# Mutating a minibinder against a Pseudomonas DUF3224 protein

The target was a DUF3224 domain-containing protein from Pseudomonas, possibly a single domain of it. Its site was a face of beta strands and bordering loops, mixing aromatic and aliphatic side chains with serines and charged groups.

Target sequence: MSKHSILIPKPGAILKQSNVFTWQFGTNPETTATIISFELRHFIPTGEKSWSISGSTGTLEEKNIFLYSFSIPYTSDAPFHKTYTLEDGLTFQHGHSSPGPSGFYGFTYVDADEATVTIDIHPSKGIAKGTLEAKFKSHGYRTQPTGTFNLLRDDL

Starting 86-residue minibinder: QKKFFLFFFVFFKPPSRVSREIIFIILKILINELKEAVKNGEFERAEELKKDLIEILEEMEEIYKDDPEISKEVRKLLKEVLEIKI

This is the structural model for those sequences.
Amino acid sequence: MSKHSILIPKPGAILKQSNVFTWQFGTNPETTATIISFELRHFIPTGEKSWSISGSTGTLEEKNIFLYSFSIPYTSDAPFHKTYTLEDGLTFQHGHSSPGPSGFYGFTYVDADEATVTIDIHPSKGIAKGTLEAKFKSHGYRTQPTGTFNLLRDDL
Amino acid sequence: QKKFFLFFFVFFKPPSRVSREIIFIILKILINELKEAVKNGEFERAEELKKDLIEILEEMEEIYKDDPEISKEVRKLLKEVLEIKI
């Protein structure tokens, strides 16, 4: 018998919670994503499925996109709580707009050197809540975001 | 008069799982830009974004025509964009 996690909202919680994804650098003010994604993705070449979560600011038109994206393996529709690192199947990326040649928008992404995501997920209710932290120290990056998310699944 | 849309990735390789996820995130950002324009009553901007997004998706369909996962998702998104009423 599978162990399940159930989230019971406190009175008024629905009015306070929906689709928030934030990050910050040290004690600097938090950045709140303006566009959020929480979906089950299928990678057709291998049949692999994963939960894909992201938060971004900016727009392609303004050439100022700044995002974090991570994924964890899909196992079942049972609710669960778990902490993932890069050794546990977690992928974690930073992405941002970058210069492109004439007629193109450019975009660059890099993998985290270290990352940890702690997540409570309820697939059928479409809810994911947790924390993230990562370290980017390769390819000229020198950042260590921490963040939180409380998300509604957008592929139902 | 046409915007051509190309994502530059750190590597020019057949799309990996991560690259595909990033591509889909960018497409979602673009579609949301259109939806927000409609919601905010910016109808001239919305018509321009819809036109541009259709051109981008059609170009991506050609670029990735031999990749069935990307092609399928691009066609699905193109249908979604065409159904957005301004």

All structures were modelled, and effects on binding were predicted from those models rather than measured. A script chose the mutations. Each mutant was compared with the parent sequence, the best design up to then, and replaced it only by coming out ahead.

## Phe24Gln + Lys28Leu + Leu30Ile

On the binder's second helix, Phe24 lay against target Arg41, Lys28 touched target Ser37 and formed salt bridges with Glu39 and Asp154, and Leu30 met target Leu60. Predicted affinity was essentially unchanged. Gln24 hydrogen-bonded to Arg41, Leu28 reached target Ile35, and Ile30 kept Leu60. The lysine's salt bridges seemed dispensable, or at least replaceable.

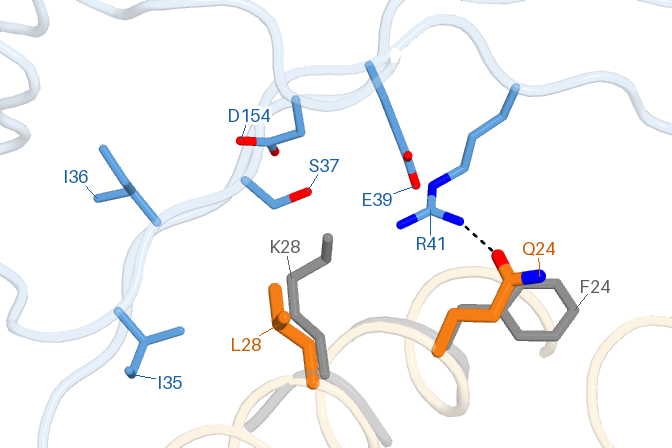
Lys28Leu and Phe24Gln near target Ile35, Glu39, Arg41 and Asp154, with old side chains gray, new ones orange and target residues blue. Dashes in these pictures mark polar contacts in a single prediction; only those that persist from model to model count as bonds in the text.

## Ile26Met + Glu33Leu

On the same helix, Ile26 touched target Phe107, while Glu33 met target Thr59 and hydrogen-bonded to the Leu60 backbone, close to the like-charged Glu61. The mutant came out behind in the prediction. It had no reliable binding pose. Leucine cannot make that hydrogen bond, a plausible cost, though Met26 may have contributed.

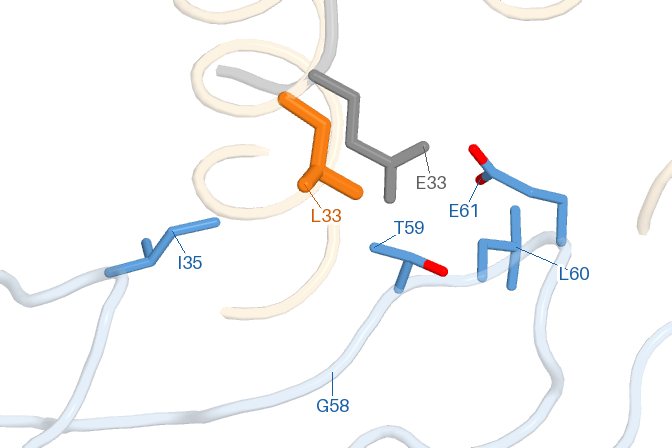
Glu33Leu beside target Thr59, Leu60 and Glu61.

## Ile22Met + Arg45Ile + Glu69Arg

Binder Ile22 rested on target Phe107 and Tyr109. Arg45, in the third helix, paired with target Glu61, and Glu69, in the fourth, touched target Ile44. Predicted affinity fell. Met22 added target Leu67 and Gln93, and Arg69 hydrogen-bonded to target His42, but Ile45 made no lasting contact and binder Ser19 lost its hydrogen bond to Tyr109. Those losses may have outweighed the gains.

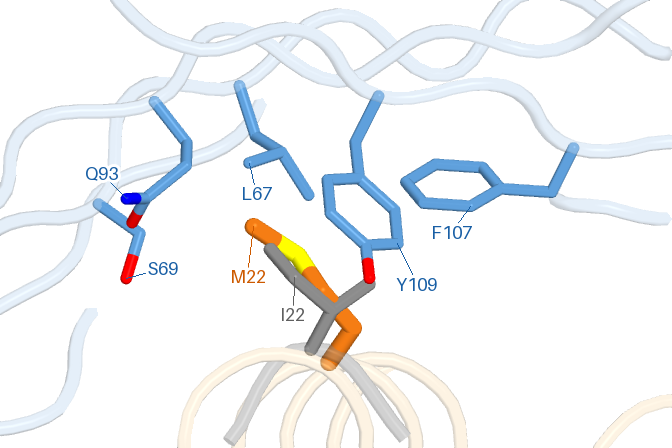
Ile22Met among target Leu67, Gln93, Phe107 and Tyr109.

## Leu6Phe + Ser16Asp + Glu69His

Binder Leu6 grazed target Phe104 and Tyr105, the loop residue Ser16 brushed target Phe43 and Tyr109, and Glu69 lay on target Ile44. This mutant came out ahead in the prediction and became the parent sequence. Phe6 and Asp16 stayed peripheral, while His69 kept Ile44 and hydrogen-bonded to target His42. That bond may have helped, but Arg69 had also made it in a losing mutant, so the credit remained uncertain.

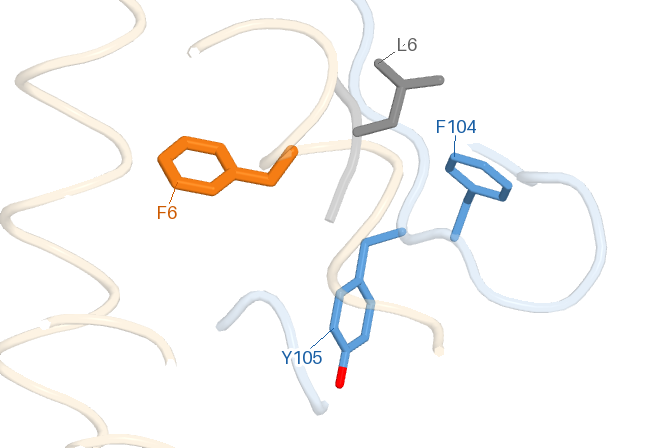
Leu6Phe near target Phe104 and Tyr105.

## Phe24Tyr + Ile25Arg

Binder Phe24 lay on target Arg41, and neighbouring Ile25 on target Ser54. Predicted affinity fell sharply. Both new residues engaged target Glu39, and Arg25 also hydrogen-bonded to target Ser37 and Ser52, but it approached the positive Arg41. The pose shifted, separating binder Ile22 from target Phe107 and binder Lys28 from Glu39. Fitting a long, charged side chain here probably cost more than its bonds returned.

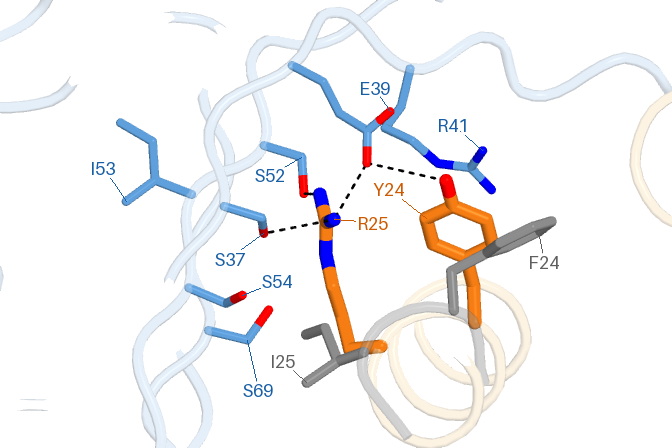
Ile25Arg and Phe24Tyr near target Ser37, Glu39, Arg41, Ser52 and Ser54.

## Phe5Leu + Asn32Leu + Arg45Asn

Phe5, in the binder's first strand, touched target Tyr105; Asn32 met target Ile35, and Arg45 paired with target Glu61. The prediction put this mutant behind. Leu32 kept Ile35, but Leu5 only skimmed target Phe107 and Asn45 scarcely reached Glu61. Losing either the aromatic contact or the salt bridge could explain the decline.

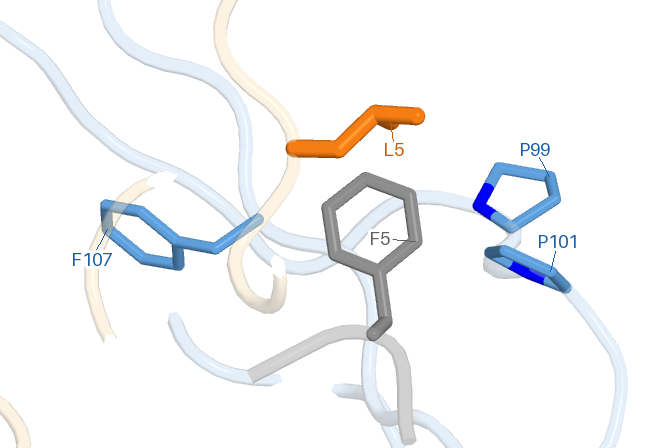
Phe5Leu near target Pro99, Pro101 and Phe107, with the old binder laid onto the new pose.

## Ile29Val + Glu33Lys + His69Thr

Binder Ile29 nestled against target Ile35 and Ile65, Glu33 bonded to the target's Leu60 backbone, and His69 engaged target His42 and Ile44. The mutant came out far behind in the prediction. No dependable pose emerged, leaving the cause unclear. A positive charge near target Glu61 might have seemed attractive, but lysine cannot accept a backbone hydrogen bond, and the other mutations shortened contacting side chains.

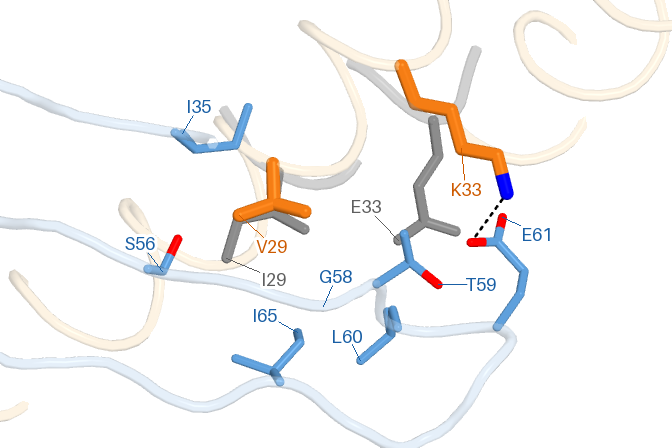
Ile29Val and Glu33Lys near target Ile35, Leu60, Glu61 and Ile65.

## Ile22Phe + Arg45Lys + His69Asp

Binder Ile22 sat on target Phe107 and Tyr109, Arg45 paired with target Glu61, and His69 bonded to target His42. Predicted affinity dropped. Phe22 added target Leu67 and Gln93, and Lys45 preserved the salt bridge, but Asp69 lost His42 and binder Arg17 lost its bond to target Ser71. As with methionine, extra reach at position 22 apparently failed to offset losses elsewhere.

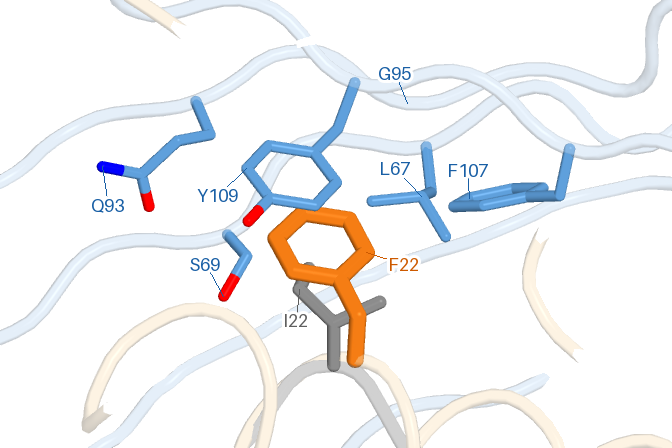
Ile22Phe among target Leu67, Gln93, Phe107 and Tyr109.

## Ser19Thr + Lys28Glu

Binder Ser19 hydrogen-bonded to target Tyr109, while Lys28 bonded to target Ser37 and paired with Glu39 and Asp154. The pair came out behind in the prediction. Thr19 kept its bond. Glu28 gained a salt bridge with target Arg41 but sat near the negative Glu39. Since leucine had been tolerated here, repulsion seemed a likelier explanation than the missing lysine.

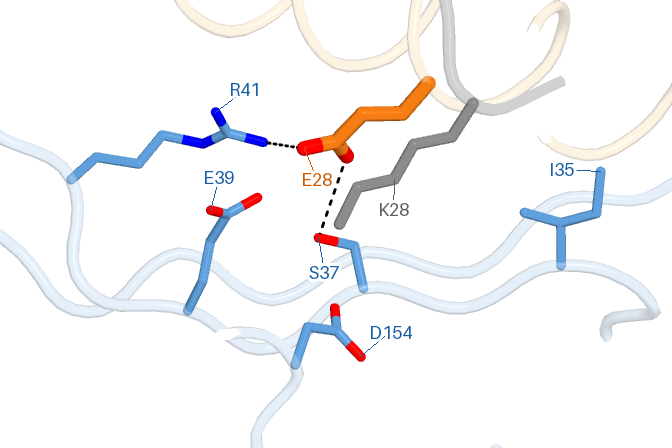
Lys28Glu near target Ser37, Glu39, Arg41 and Asp154.

## Ile25Tyr + Glu73Ile

Binder Ile25 touched target Ser54, and Glu73, in the fourth helix, lay near the like-charged target Glu39. Predicted affinity went down. Tyr25 spread across the target's strands, hydrogen-bonding to Ser56 and the Ile35 backbone, while Ile73 only grazed target Arg41. Binder Phe24 lost Arg41 and binder Lys28 lost target Ser37, suggesting that bulk at position 25 again disturbed its neighbours.

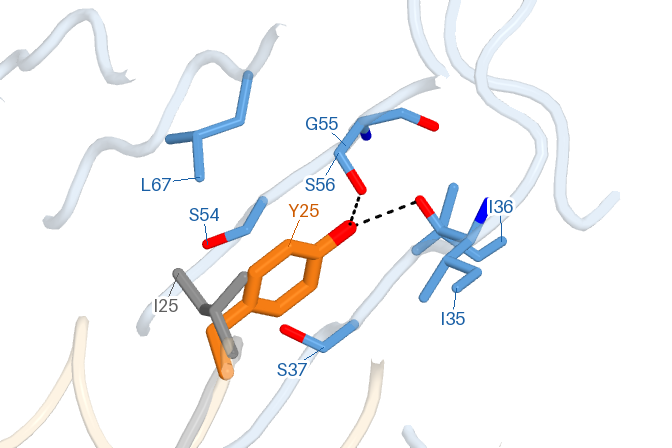
Ile25Tyr near target Ile35, Ser37, Ser54, Ser56 and Leu67.

## Pro15Ser + Asp16Glu + Lys28Glu

Pro15 and Asp16, in the loop before the binder's second helix, brushed target Phe43; Lys28 paired with target Glu39 and Asp154. A large fall in predicted affinity followed. The mutant could not be placed reliably. Glu28 may again have met repulsion, and removing proline may have loosened the loop.

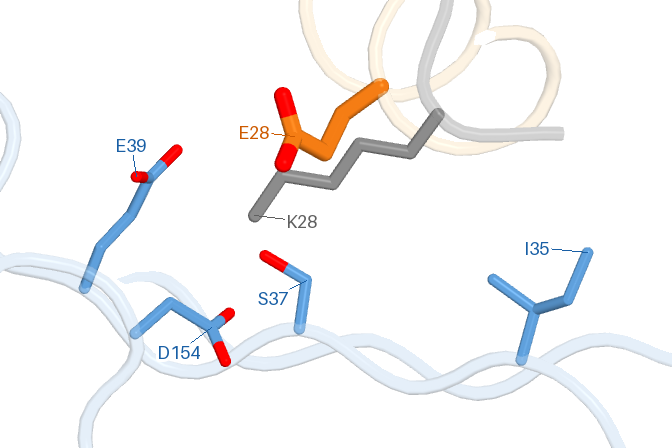
Lys28Glu near target Ser37, Glu39 and Asp154.

## Asp16Ile + Asp67Asn + His69Thr

Binder Asp16 skimmed target Phe43, the loop residue Asp67 touched target Ile44, and His69 engaged target His42 and Ile44. The prediction left this mutant far behind. Its pose was uncertain, so contacts offered no explanation. Both Thr69 mutants had fared this way, hinting that threonine was too short, though neither isolated it.

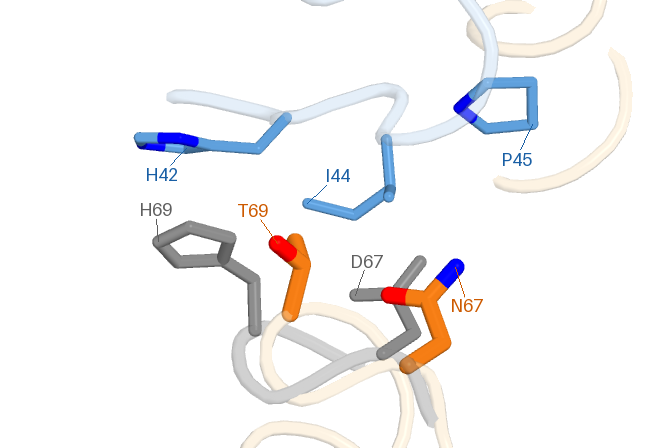
His69Thr and Asp67Asn near target His42, Ile44 and Pro45, with the mutant laid onto the parent sequence's pose.

## Phe5Leu + Ile22Val + Arg45Glu

Binder Phe5 met target Tyr105, Ile22 lay on target Phe107 and Tyr109, and Arg45 paired with target Glu61. Predicted affinity fell steeply. No convincing pose was found. Shrinking the hydrophobic side chains and offering Glu61 another acid could each have hurt.

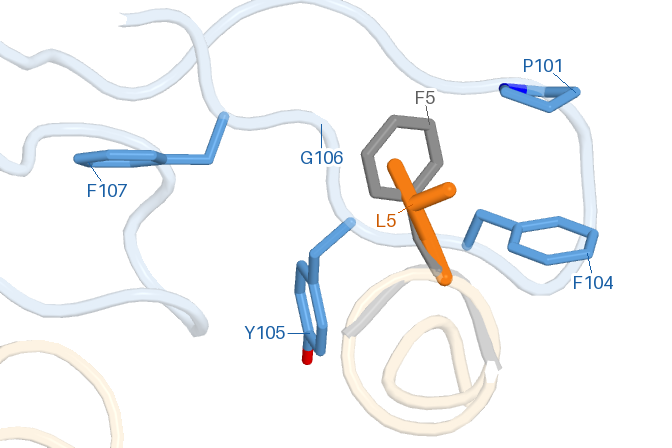
Phe5Leu near target Pro101, Phe104, Tyr105 and Phe107.

## Lys3Ala + Glu73Arg

Lys3, in the binder's first strand, had no persistent target contact, and Glu73 sat near target Glu39. This mutant came out behind in the prediction. Ala3 touched target Tyr105 and Arg73 formed a salt bridge with Glu39, although binder Lys28 lost its bond to target Ser37. These mostly favorable changes did not explain the result.

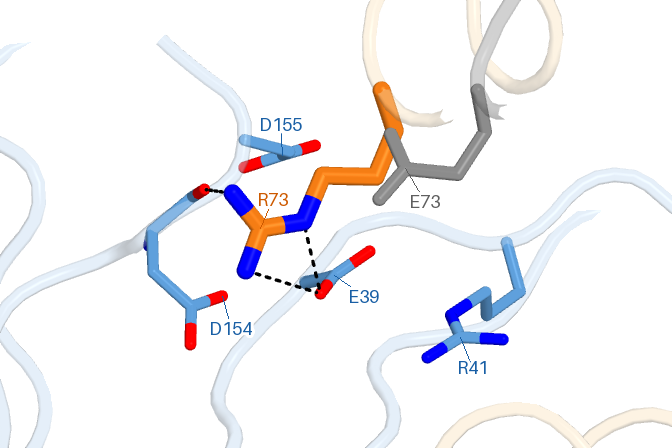
Glu73Arg near target Glu39, Arg41 and Asp154.

## Phe5Tyr + Val18Thr

Binder Phe5 touched target Tyr105, and Val18, early in the second helix, rested on target Gln93 and Tyr109. Predicted affinity rose substantially, making this mutant the parent sequence. Tyr5 now lay against target Gly100, Pro101, Phe104 and Gly106. Thr18 kept valine's partners, and binder Asp16 gained a hydrogen bond to Tyr109. The ring's fit against the glycine- and proline-rich loop plausibly helped, as might threonine's polarity beside Gln93; neither mutation was tested alone.

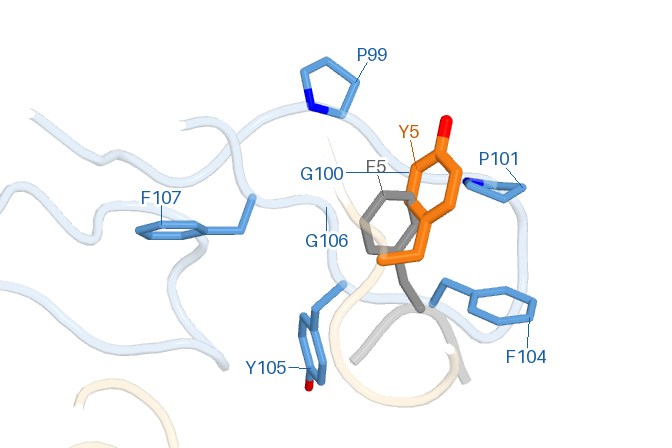
Phe5Tyr beside target Gly100, Pro101, Phe104, Tyr105 and Gly106.

## Gln1Glu + Phe7Ser

The binder's terminal Gln1 touched target Thr108 and His139, and Phe7, in the first helix, met target Tyr105. Predicted affinity held about level, and the parent sequence stayed. Glu1 added target Val110, Ser7 touched target Phe104, and binder Phe8 took up the Tyr105 contact, perhaps compensating for the lost ring.

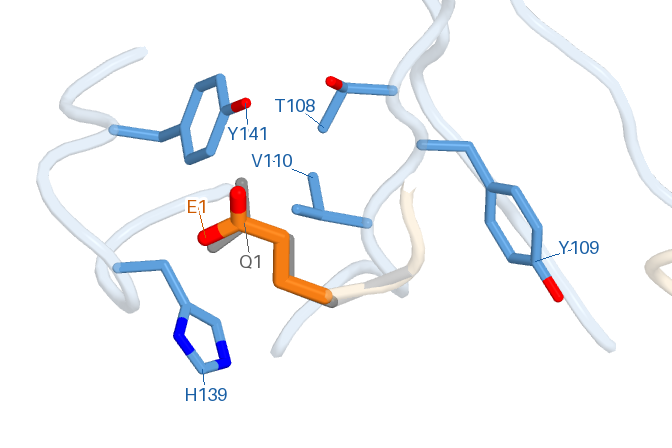
Gln1Glu near target Thr108, Val110 and His139.

## The resulting design and the target's preferences

The best design carried Phe5Tyr + Leu6Phe + Ser16Asp + Val18Thr + Glu69His. It came out far ahead of the start in the prediction, with a confidently modelled interface.

Final sequence: QKKFYFFFFVFFKPPDRTSREIIFIILKILINELKEAVKNGEFERAEELKKDLIEILEEMEEIYKDDPHISKEVRKLLKEVLEIKI

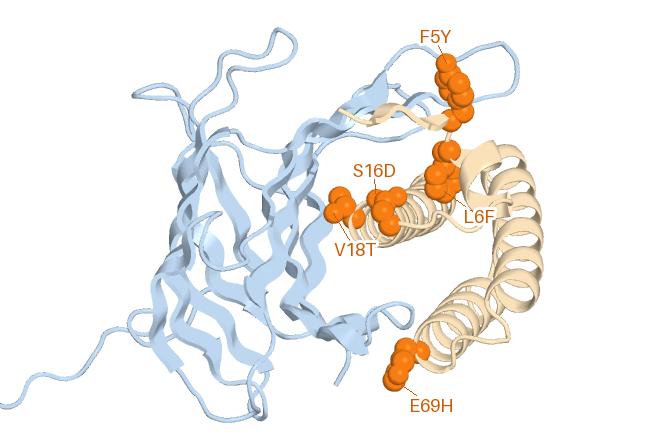
The final complex, with the target pale blue, the binder pale orange and side chains differing from the start as orange spheres.

The predictions favored a binder whose Lys2, Phe4 and Phe6 paired through their backbones with target Tyr109, Phe107 and Tyr105, with tyrosine at position 5 against the Pro101 loop. Along the second helix, they favored isoleucine at 22, 25, 26 and 29, covering target Tyr109, Phe107, Ser54, Ile35 and Ile65. Polar Asp16, Thr18 and Ser19 surrounded Tyr109. At the edges, the preferred binder residues were Glu33 for the target's Leu60 backbone, Arg45 for target Glu61, and His69 against target His42 and Ile44.

Binder positions 1, 7, 24, 28 and 30 tolerated some change. The predictions argued against bulk at 25, an acid at 28, and replacing Ile22, Glu33 or Arg45, although every mutation came with others and Ile22 never changed without Arg45. Extra contacts often accompanied lower predicted affinity when existing ones were disturbed.